Designing a minibinder against a Gemmatimonas DUF1801 protein

A tryptophan on a strand was the most distinctive residue of this site on the DUF1801 domain-containing protein from Gemmatimonas sp. Around it lay tyrosines, prolines and methionines, with several charged side chains farther out. The binder was a 63-residue minibinder with three helices. All structures and outcomes here were computed, not measured, and each change in binding reflects how a prediction rated the mutant's interface.

Target: MIITSRIEVRMAEPKTQPTTESLTSYLSRIDDPARRADCAAIAEIMTKVTKKPAVIWGTAIVGFDTYKMEYANGKTGDWPVLAFAARKNDVTLYLSKTVMDEEDLAATLGKAKQEGGCLHIKKLTDVNLKALQQLCARTAKGKEA

Starting binder: MSEVERHVREIVEFVEEAIKEGKSDLYFPVYDALDYVELYASEGEKERYRRMLERLKEKLRRQ

Here is the predicted structure of the unmutated complex.
């Protein structure tokens, strides 16, 4: 169990934590070459936006920078500012619901599925990369506070 | 109660509290719990935990 120096909150701690696995090692575990290339390109965008290197969280999640997520009762946890995960059927990006609800970016983004604050992408060639970079940049800016 | 079940219940309660406070962008801890379930839950319990966490995702989507 990973506990902050605050009041103990076992119930809120994520099970995945930062690791020392390299991005290269993570990418090598992706069987589909097209998805591997897509993940590499997403990582380049997120690195550019945050100016921070990729850090693998647990086994599945690639994170960039960290911020304090605030919960009820004043409790907090450390979460990545931007993140993605190669999933069975897509690449899932962890962004911001508020940012993605903005109609100008949603109208120009292309073929991706929003699920709250997550963005699901099957093929990066279906997505406007400039719009994606803007979504990432605005997500990161919103989490700097 | 298993460690997996305890964790899933803790995440559900925590996220539901955060929803009441109007917090957004709570998908990371839910997806983290889903990853944990896939790795450590027994096959007999995986579907139950998935459904619990999927309901939580639906609550987040409706905000």
């Amino acid at each position: 169990m990973i506990i902050t120096s605050r009041i103990e909150v076992r119930m809120a701690e994520p099970k995945t934590q930062p690791t020392t696995e390299s991005l290269t090692s993570y990418l090598s575990r992706i069987d589909d070459p097209a998805r591997r290339a897509d993940c590499a390109a997403i990582a380049e965008i997120m690195t550019k936006v945050t100016k921070k290197p990729a850090v693998i969280w647990g086994t599945a999640i690639v994170g960039f920078d960290t911020y304090k997520m605030e919960y009820a009762n004043g409790k907090t946890g450390d979460w990545p500012v931007l993140a993605f995960a190669a999933r069975k059927n897509d690449v899932t990006l962890y962004l911001s619901k508020t940012v993605m609800d903005e109609e100008d970016l949603a109208a120009t983004l292309g073929k991706a599925k929003q699920e709250g604050g997550c963005l699901h992408i099957k093929k990066l060639t279906d997505v406007n990369l400039k719009a994606l970079q803007q979504l990432c940049a605005r997500t990161a800016k919103g989490k700097e506070a | 109660m298993s460690e997996v079940e305890r964790h899933v219940r803790e995440i559900v309660e925590f996220v539901e509290e955060a929803i009441k406070e109007g917090k957004s962008d709570l998908y990371f801890p839910v997806y983290d719990a889903l990853d944990y379930v896939e790795l450590y839950a027994s096959e007999g319990e995986k579907e139950r935990y998935r459904r619990m966490l999927e309901r939580l995702k639906e609550k987040l989507r409706r905000q």

In the starting model, binder helix 1 lay along the target's A12, K15 and Y71. Helix 2 put F28 against target I61 and P80, P29 against the tryptophan, target W79, and Y31 against target Y94. Helix 3 reached target E115 through R61. This design was the first baseline, and each mutant was built on the baseline of the moment.

1. H7D+L39T+K57Y underperformed the baseline in silico. Binder H7, in helix 1, had rested against target K15, while L39 and K57 only grazed target T59 and E115. An aspartate near a lysine sounds reasonable, but the mutant could not be placed with confidence, and the old contacts did not single out a cause.

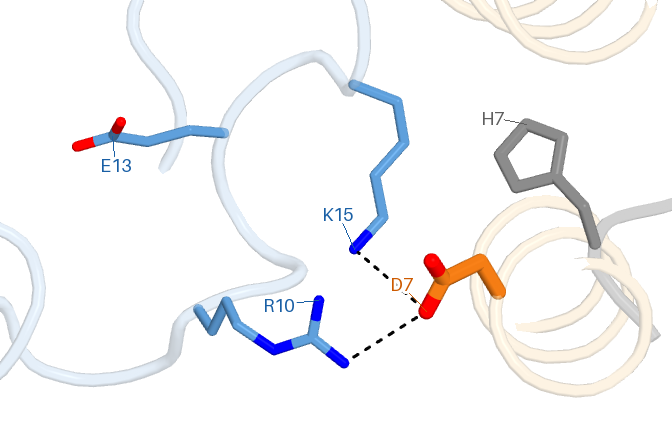
H7D beside target R10, E13 and K15, with the old side chain gray, the new one orange and the target's residues blue. Here and below, any dashes link polar atoms that lie close in one sampled model; the discussion ignores those that don't recur across predictions.

2. E10G+E21Q+Y27F performed about level with the baseline, which stayed. In helix 2, binder F27 lay on target E115, G116 and C118 just as the tyrosine had, suggesting that the hydroxyl was dispensable. In helix 1, position 10 remained marginal, and position 21 exchanged its packing on target A72 for a faint contact with target I7.

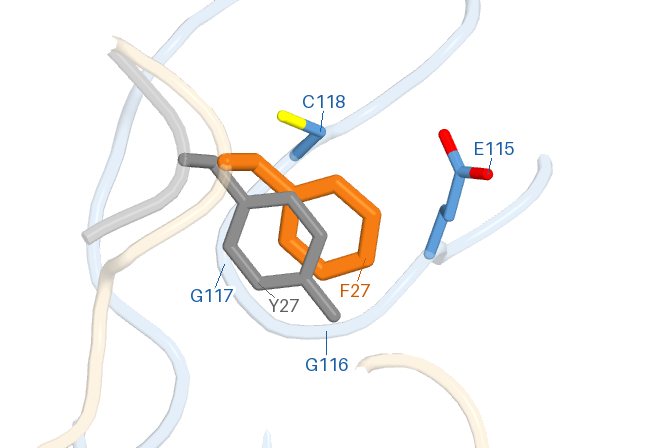
Y27F with target E115, G116, G117 and C118.

3. F14W+E21I+Y27S also left the prediction essentially unchanged and was not kept. The larger ring at binder position 14, in helix 1, retained target A12 and Y71 and extended to target W79, while binder I11 picked up target A12. Meanwhile I21 made no lasting contact and S27 merely brushed target C118. Gains and losses may have cancelled.

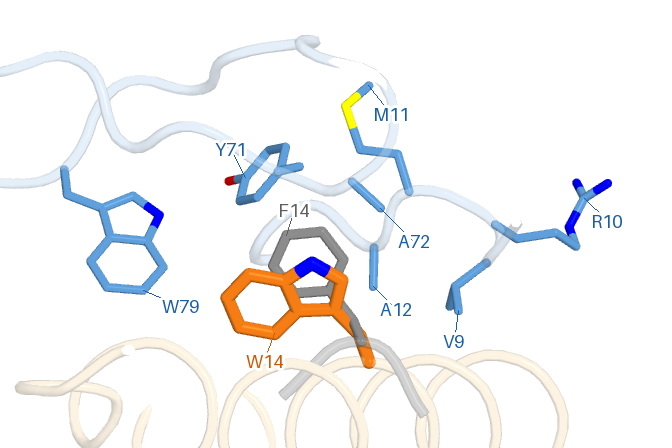
F14W among target residues including A12, Y71 and W79.

4. D35H+Y36Q+R61P underperformed in silico. Binder D35 and R61 had formed salt bridges with target R87 and E115, and binder Y36 had leaned on target K15. No reliable pose emerged for the mutant. It had given up both charges and a ring, and put a proline into helix 3, any of which could have been costly.

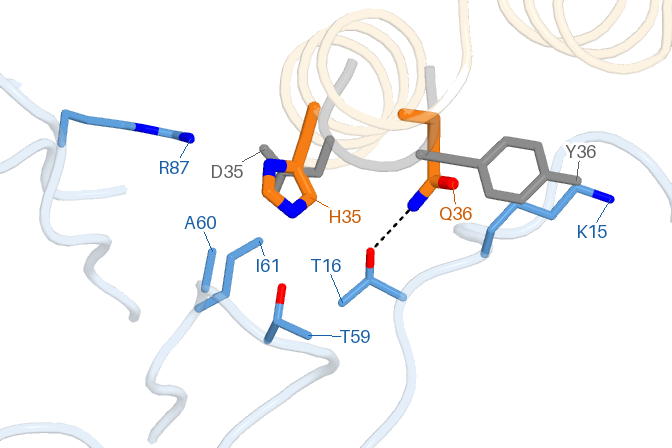
D35H and Y36Q near target K15, T16, T59 and R87.

5. With S24Y+D25R+F28S, the design underperformed the baseline. In the loop before helix 2, binder S24 had skimmed target M69, and D25 had touched target S96 and hydrogen-bonded to the backbone of target K97. The mutant's placement was uncertain. Arginine would bring positive charge toward that lysine, and serine at 28 could hardly replace a ring on target I61 and P80.

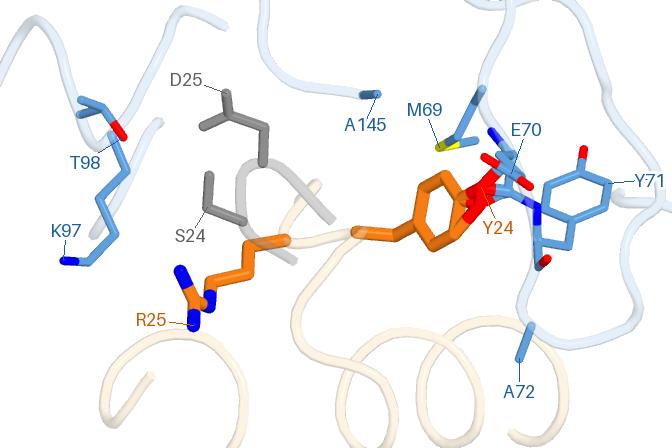
D25R and S24Y near target M69, Y71 and K97.

6. E10G+Y27D+D35K underperformed too. It had no dependable pose, but since E10G had passed unnoticed in mutant 2, suspicion fell on the helix 2 mutations. Binder D27 would put an acid beside target E115, and K35 would turn the salt bridge with target R87 into a meeting of like charges.

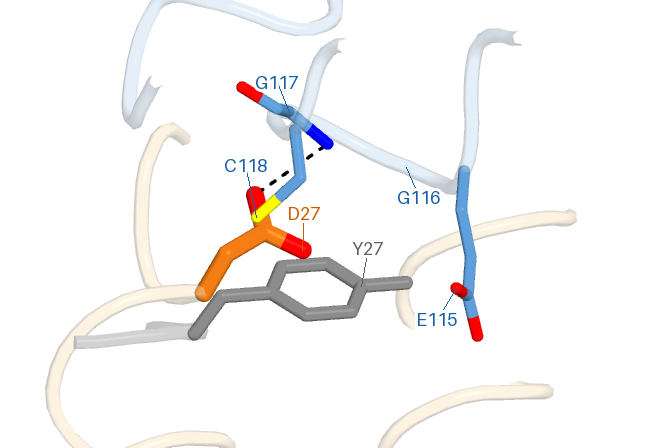
Y27D with target E115, G116, G117 and C118.

7. H7Y+Y27F+P29L outperformed the baseline in silico and replaced it. Binder Y7 kept the contact with target K15 and added a hydrogen bond to the backbone of target E13. F27 stayed on target E115 and G116, while L29 lay on target A12 and P14, where the proline had touched target W79. The pose shifted, taking binder F28 from target I61 and P80 to M69, and giving binder D25 a hydrogen bond to the backbone of target G117. Y27F had been part of a neutral mutant, so the longer polar ring at 7 and the larger hydrophobe at 29 seemed likelier contributors, though neither was tested alone.

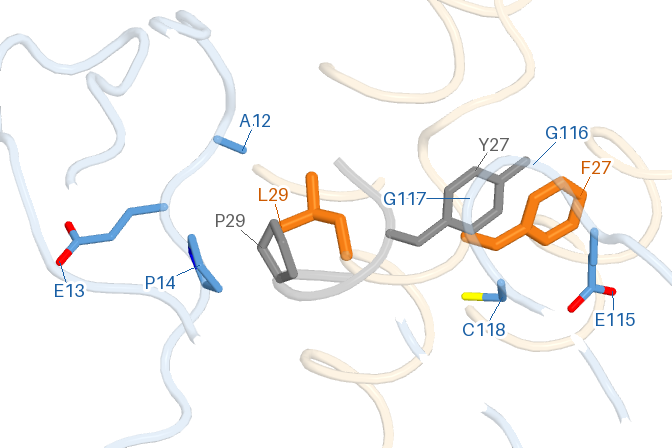
Y27F and P29L with target A12, P14, E115, G116 and C118.

8. D25H+Y31A+R61N underperformed the new baseline by a wide margin. Binder Y31, in helix 2, had packed against target C118 and H120 and hydrogen-bonded to target E115, which also paired with binder R61. Alanine and asparagine could not be expected to reproduce those interactions, and histidine removed the binder's acid beside target K97. The mutant found no convincing position on the target.

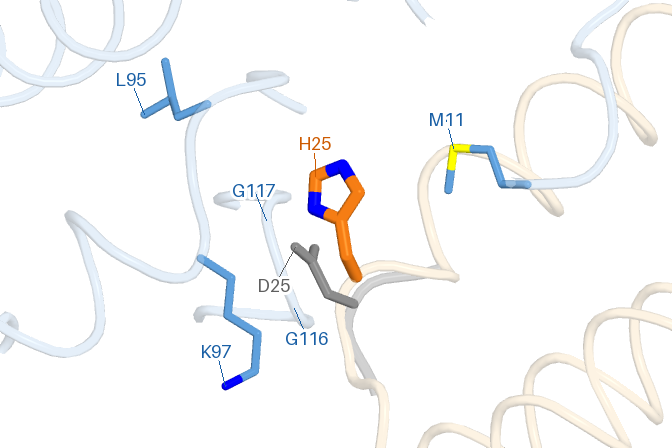
D25H near target K97, G116 and G117, with the mutant laid onto the earlier design's pose.

9. F14P+L29M+Y31L likewise underperformed heavily. Binder F14 had covered target M11 and A12, and L29 target A12 and P14. With no trustworthy pose, the reasons could only be inferred. Methionine was a mild substitute for leucine, but proline at 14 removed a ring and probably disturbed helix 1, and leucine at 31 had no hydroxyl to offer target E115.

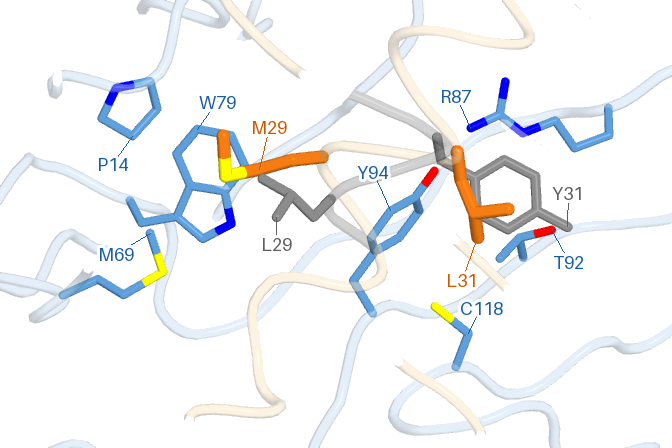
Y31L and L29M near target P14, W79, R87, Y94 and C118.

10. E21Q+K23F+S42K strongly outperformed the baseline in silico and was carried forward. None of the old side chains had held a persistent contact. Now binder F23, in the loop after helix 1, packed on target M69, a good partner for an aromatic ring, whereas Q21 only grazed target A72 and the loop residue K42 stayed clear. The pose moved again, bringing binder F14 and L26 onto target W79 and binder D25 back to target S96. The new hydrophobic contact at 23 was the most plausible driver, although the mutations arrived together.

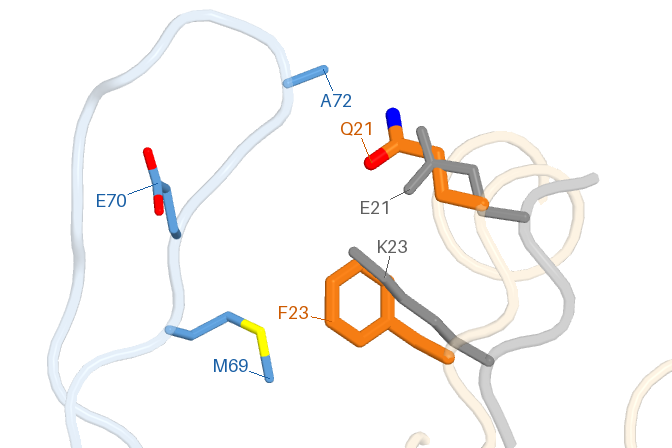
K23F and E21Q near target M69, E70 and A72, with the old binder laid onto the new pose.

11. F23N+R61K+Q63W sharply underperformed. Binder K61 preserved the salt bridge to target E115, and the terminal W63 lost only a glancing contact with target K97. The small, polar N23, however, let go of target M69. As the pose shifted, binder F14 left target W79 and binder D25 lost its hydrogen bond to the backbone of target K97. This fitted the idea that a hydrophobe at 23 anchored the pose.

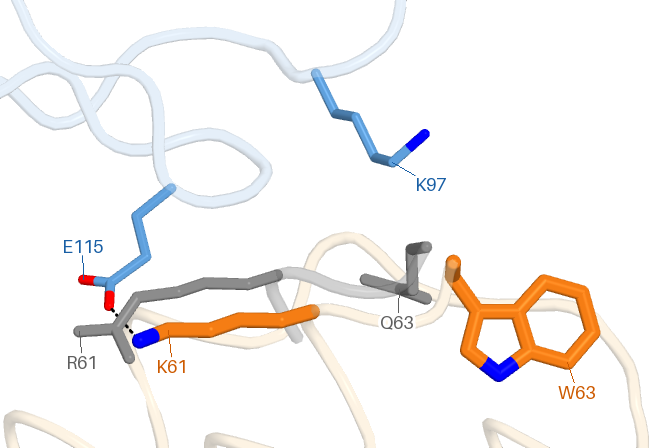
R61K and Q63W with target K97 and E115.

12. For E10I+F14V+Y31T, the result was severe underperformance in silico. Binder E10 had no regular partner, but F14 had spanned target M11, Y71 and W79. Binder Y31 had sat among target R87, Y94 and H120 while hydrogen-bonding to target E115. The mutant's pose was unresolved. Valine and threonine probably lacked the reach of those rings, and both are less comfortable in helices.

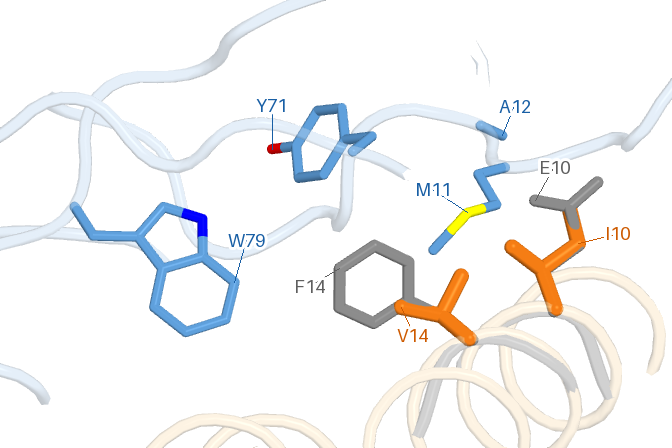
F14V and E10I near target M11, A12, Y71 and W79, with the mutant laid onto the earlier design's pose.

13. F27H+D32E+K42P underperformed the baseline greatly. Binder H27 still lay on target E115 and C118, and position 42 remained out of contact. The conspicuous change was in helix 2, where binder D32 had nestled against target T16, G58, T59 and I61, hydrogen-bonding to T16 and the backbone of T59 and A60. E32 held only target T16. Binder L26 also left target W79, and binder Y31 lost its packing on target E115 and H120. Glutamate's extra methylene may have been too much for that snug loop.

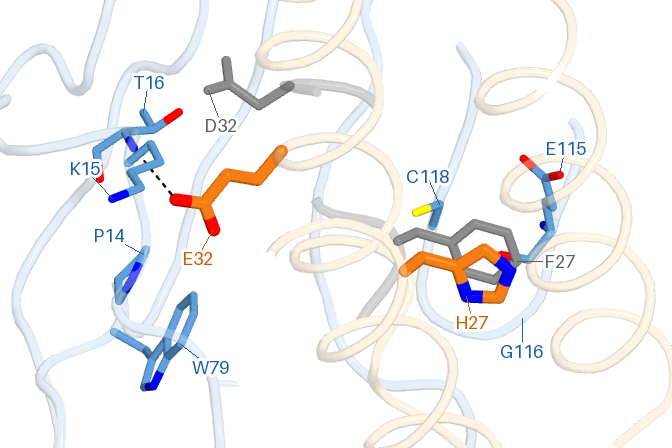
D32E and F27H with target K15, T16, E115, G116 and C118.

14. E3K+F27V+F28L also underperformed markedly, and no credible pose was found. Binder K3 replaced a salt bridge to target K15 with possible repulsion. Binder F28 had filled the space among target T16, W79, P80 and Y94, which leucine would probably cover less well. V27 gave up a ring on target E115 and C118, though serine had been tolerated there in mutant 3, on an earlier baseline.

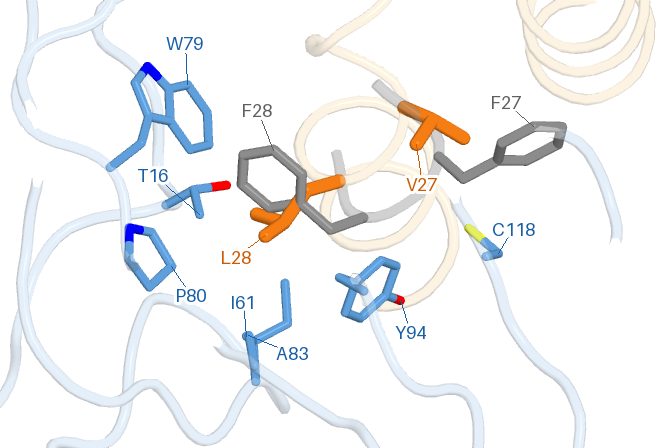
F28L and F27V near target T16, W79, P80, Y94 and C118.

15. E3P+L39K+K57L outperformed the baseline in silico and took its place. The contacts did not explain why. Binder P3 lost the salt bridge to target K15, L57 lost a faint touch on target E115, and K39 gave up packing on target T59 to sit near the like-charged target R29. The only added packing was between binder E13 and target M11. Evidently the prediction could do without the salt bridge at position 3.

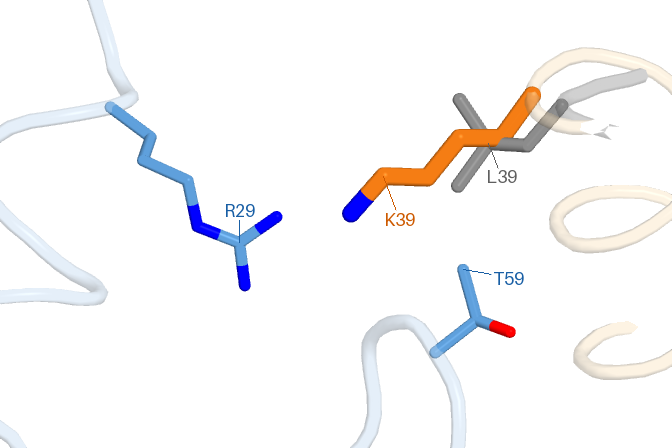
L39K with target R29 and T59.

16. E10M+F23L+F28Y roughly matched the baseline in silico and was not adopted. Binder Y28 kept the phenylalanine's contacts with target T16, W79, P80 and Y94. L23 held target M69, trading target R6 and I7 for Y71, and position 10 moved from target M11 to A12. Binder Y7 and I11 gained target P14 as binder F14 left target I7 and W79. There seemed to be room for a hydroxyl at 28 and an aliphatic side chain at 23.

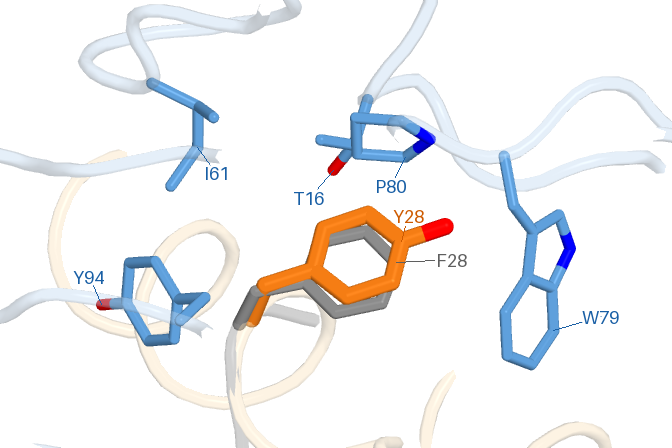
F28Y among target T16, I61, W79, P80 and Y94.

The best design overall was mutant 15, which carried E3P+H7Y+E21Q+K23F+Y27F+P29L+L39K+S42K+K57L. It far outperformed the starting binder in silico, and its interface was predicted with confidence.

Final binder: MSPVERYVREIVEFVEEAIKQGFSDLFFLVYDALDYVEKYAKEGEKERYRRMLERLLEKLRRQ

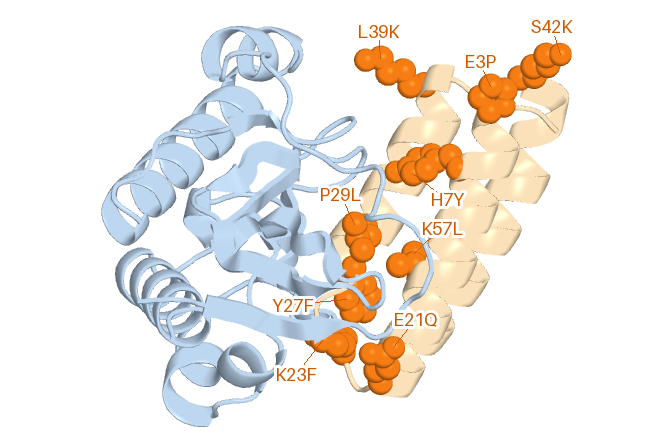
The whole final complex, with the target pale blue, the binder pale orange and the side chains that differ from the start as orange spheres.

For this target, the predictions favored a hydrophobic cluster around its W79, built from binder F14, L26, F28 and L29. Aromatic rings suited binder positions 14 and 28, and phenylalanine or leucine at 23 covered target M69. Binder Y7 lay on target K15 and F27 on target E115 and C118, although position 27 was more forgiving.

On the polar side, they favored binder Y31 hydrogen-bonded to target E115, the short D32 against target T16 and the G58–A60 loop, and D25 at the backbone of target K97. Binder D35 paired with target R87, and a positive side chain at 61 with target E115.

Because every mutant combined several mutations, the cautions are inferences. The predictions argued against losing the rings at binder positions 14, 28 and 31, a small polar residue at 23, a longer acid at 32, like charges facing target R87 or E115, and proline well inside a helix.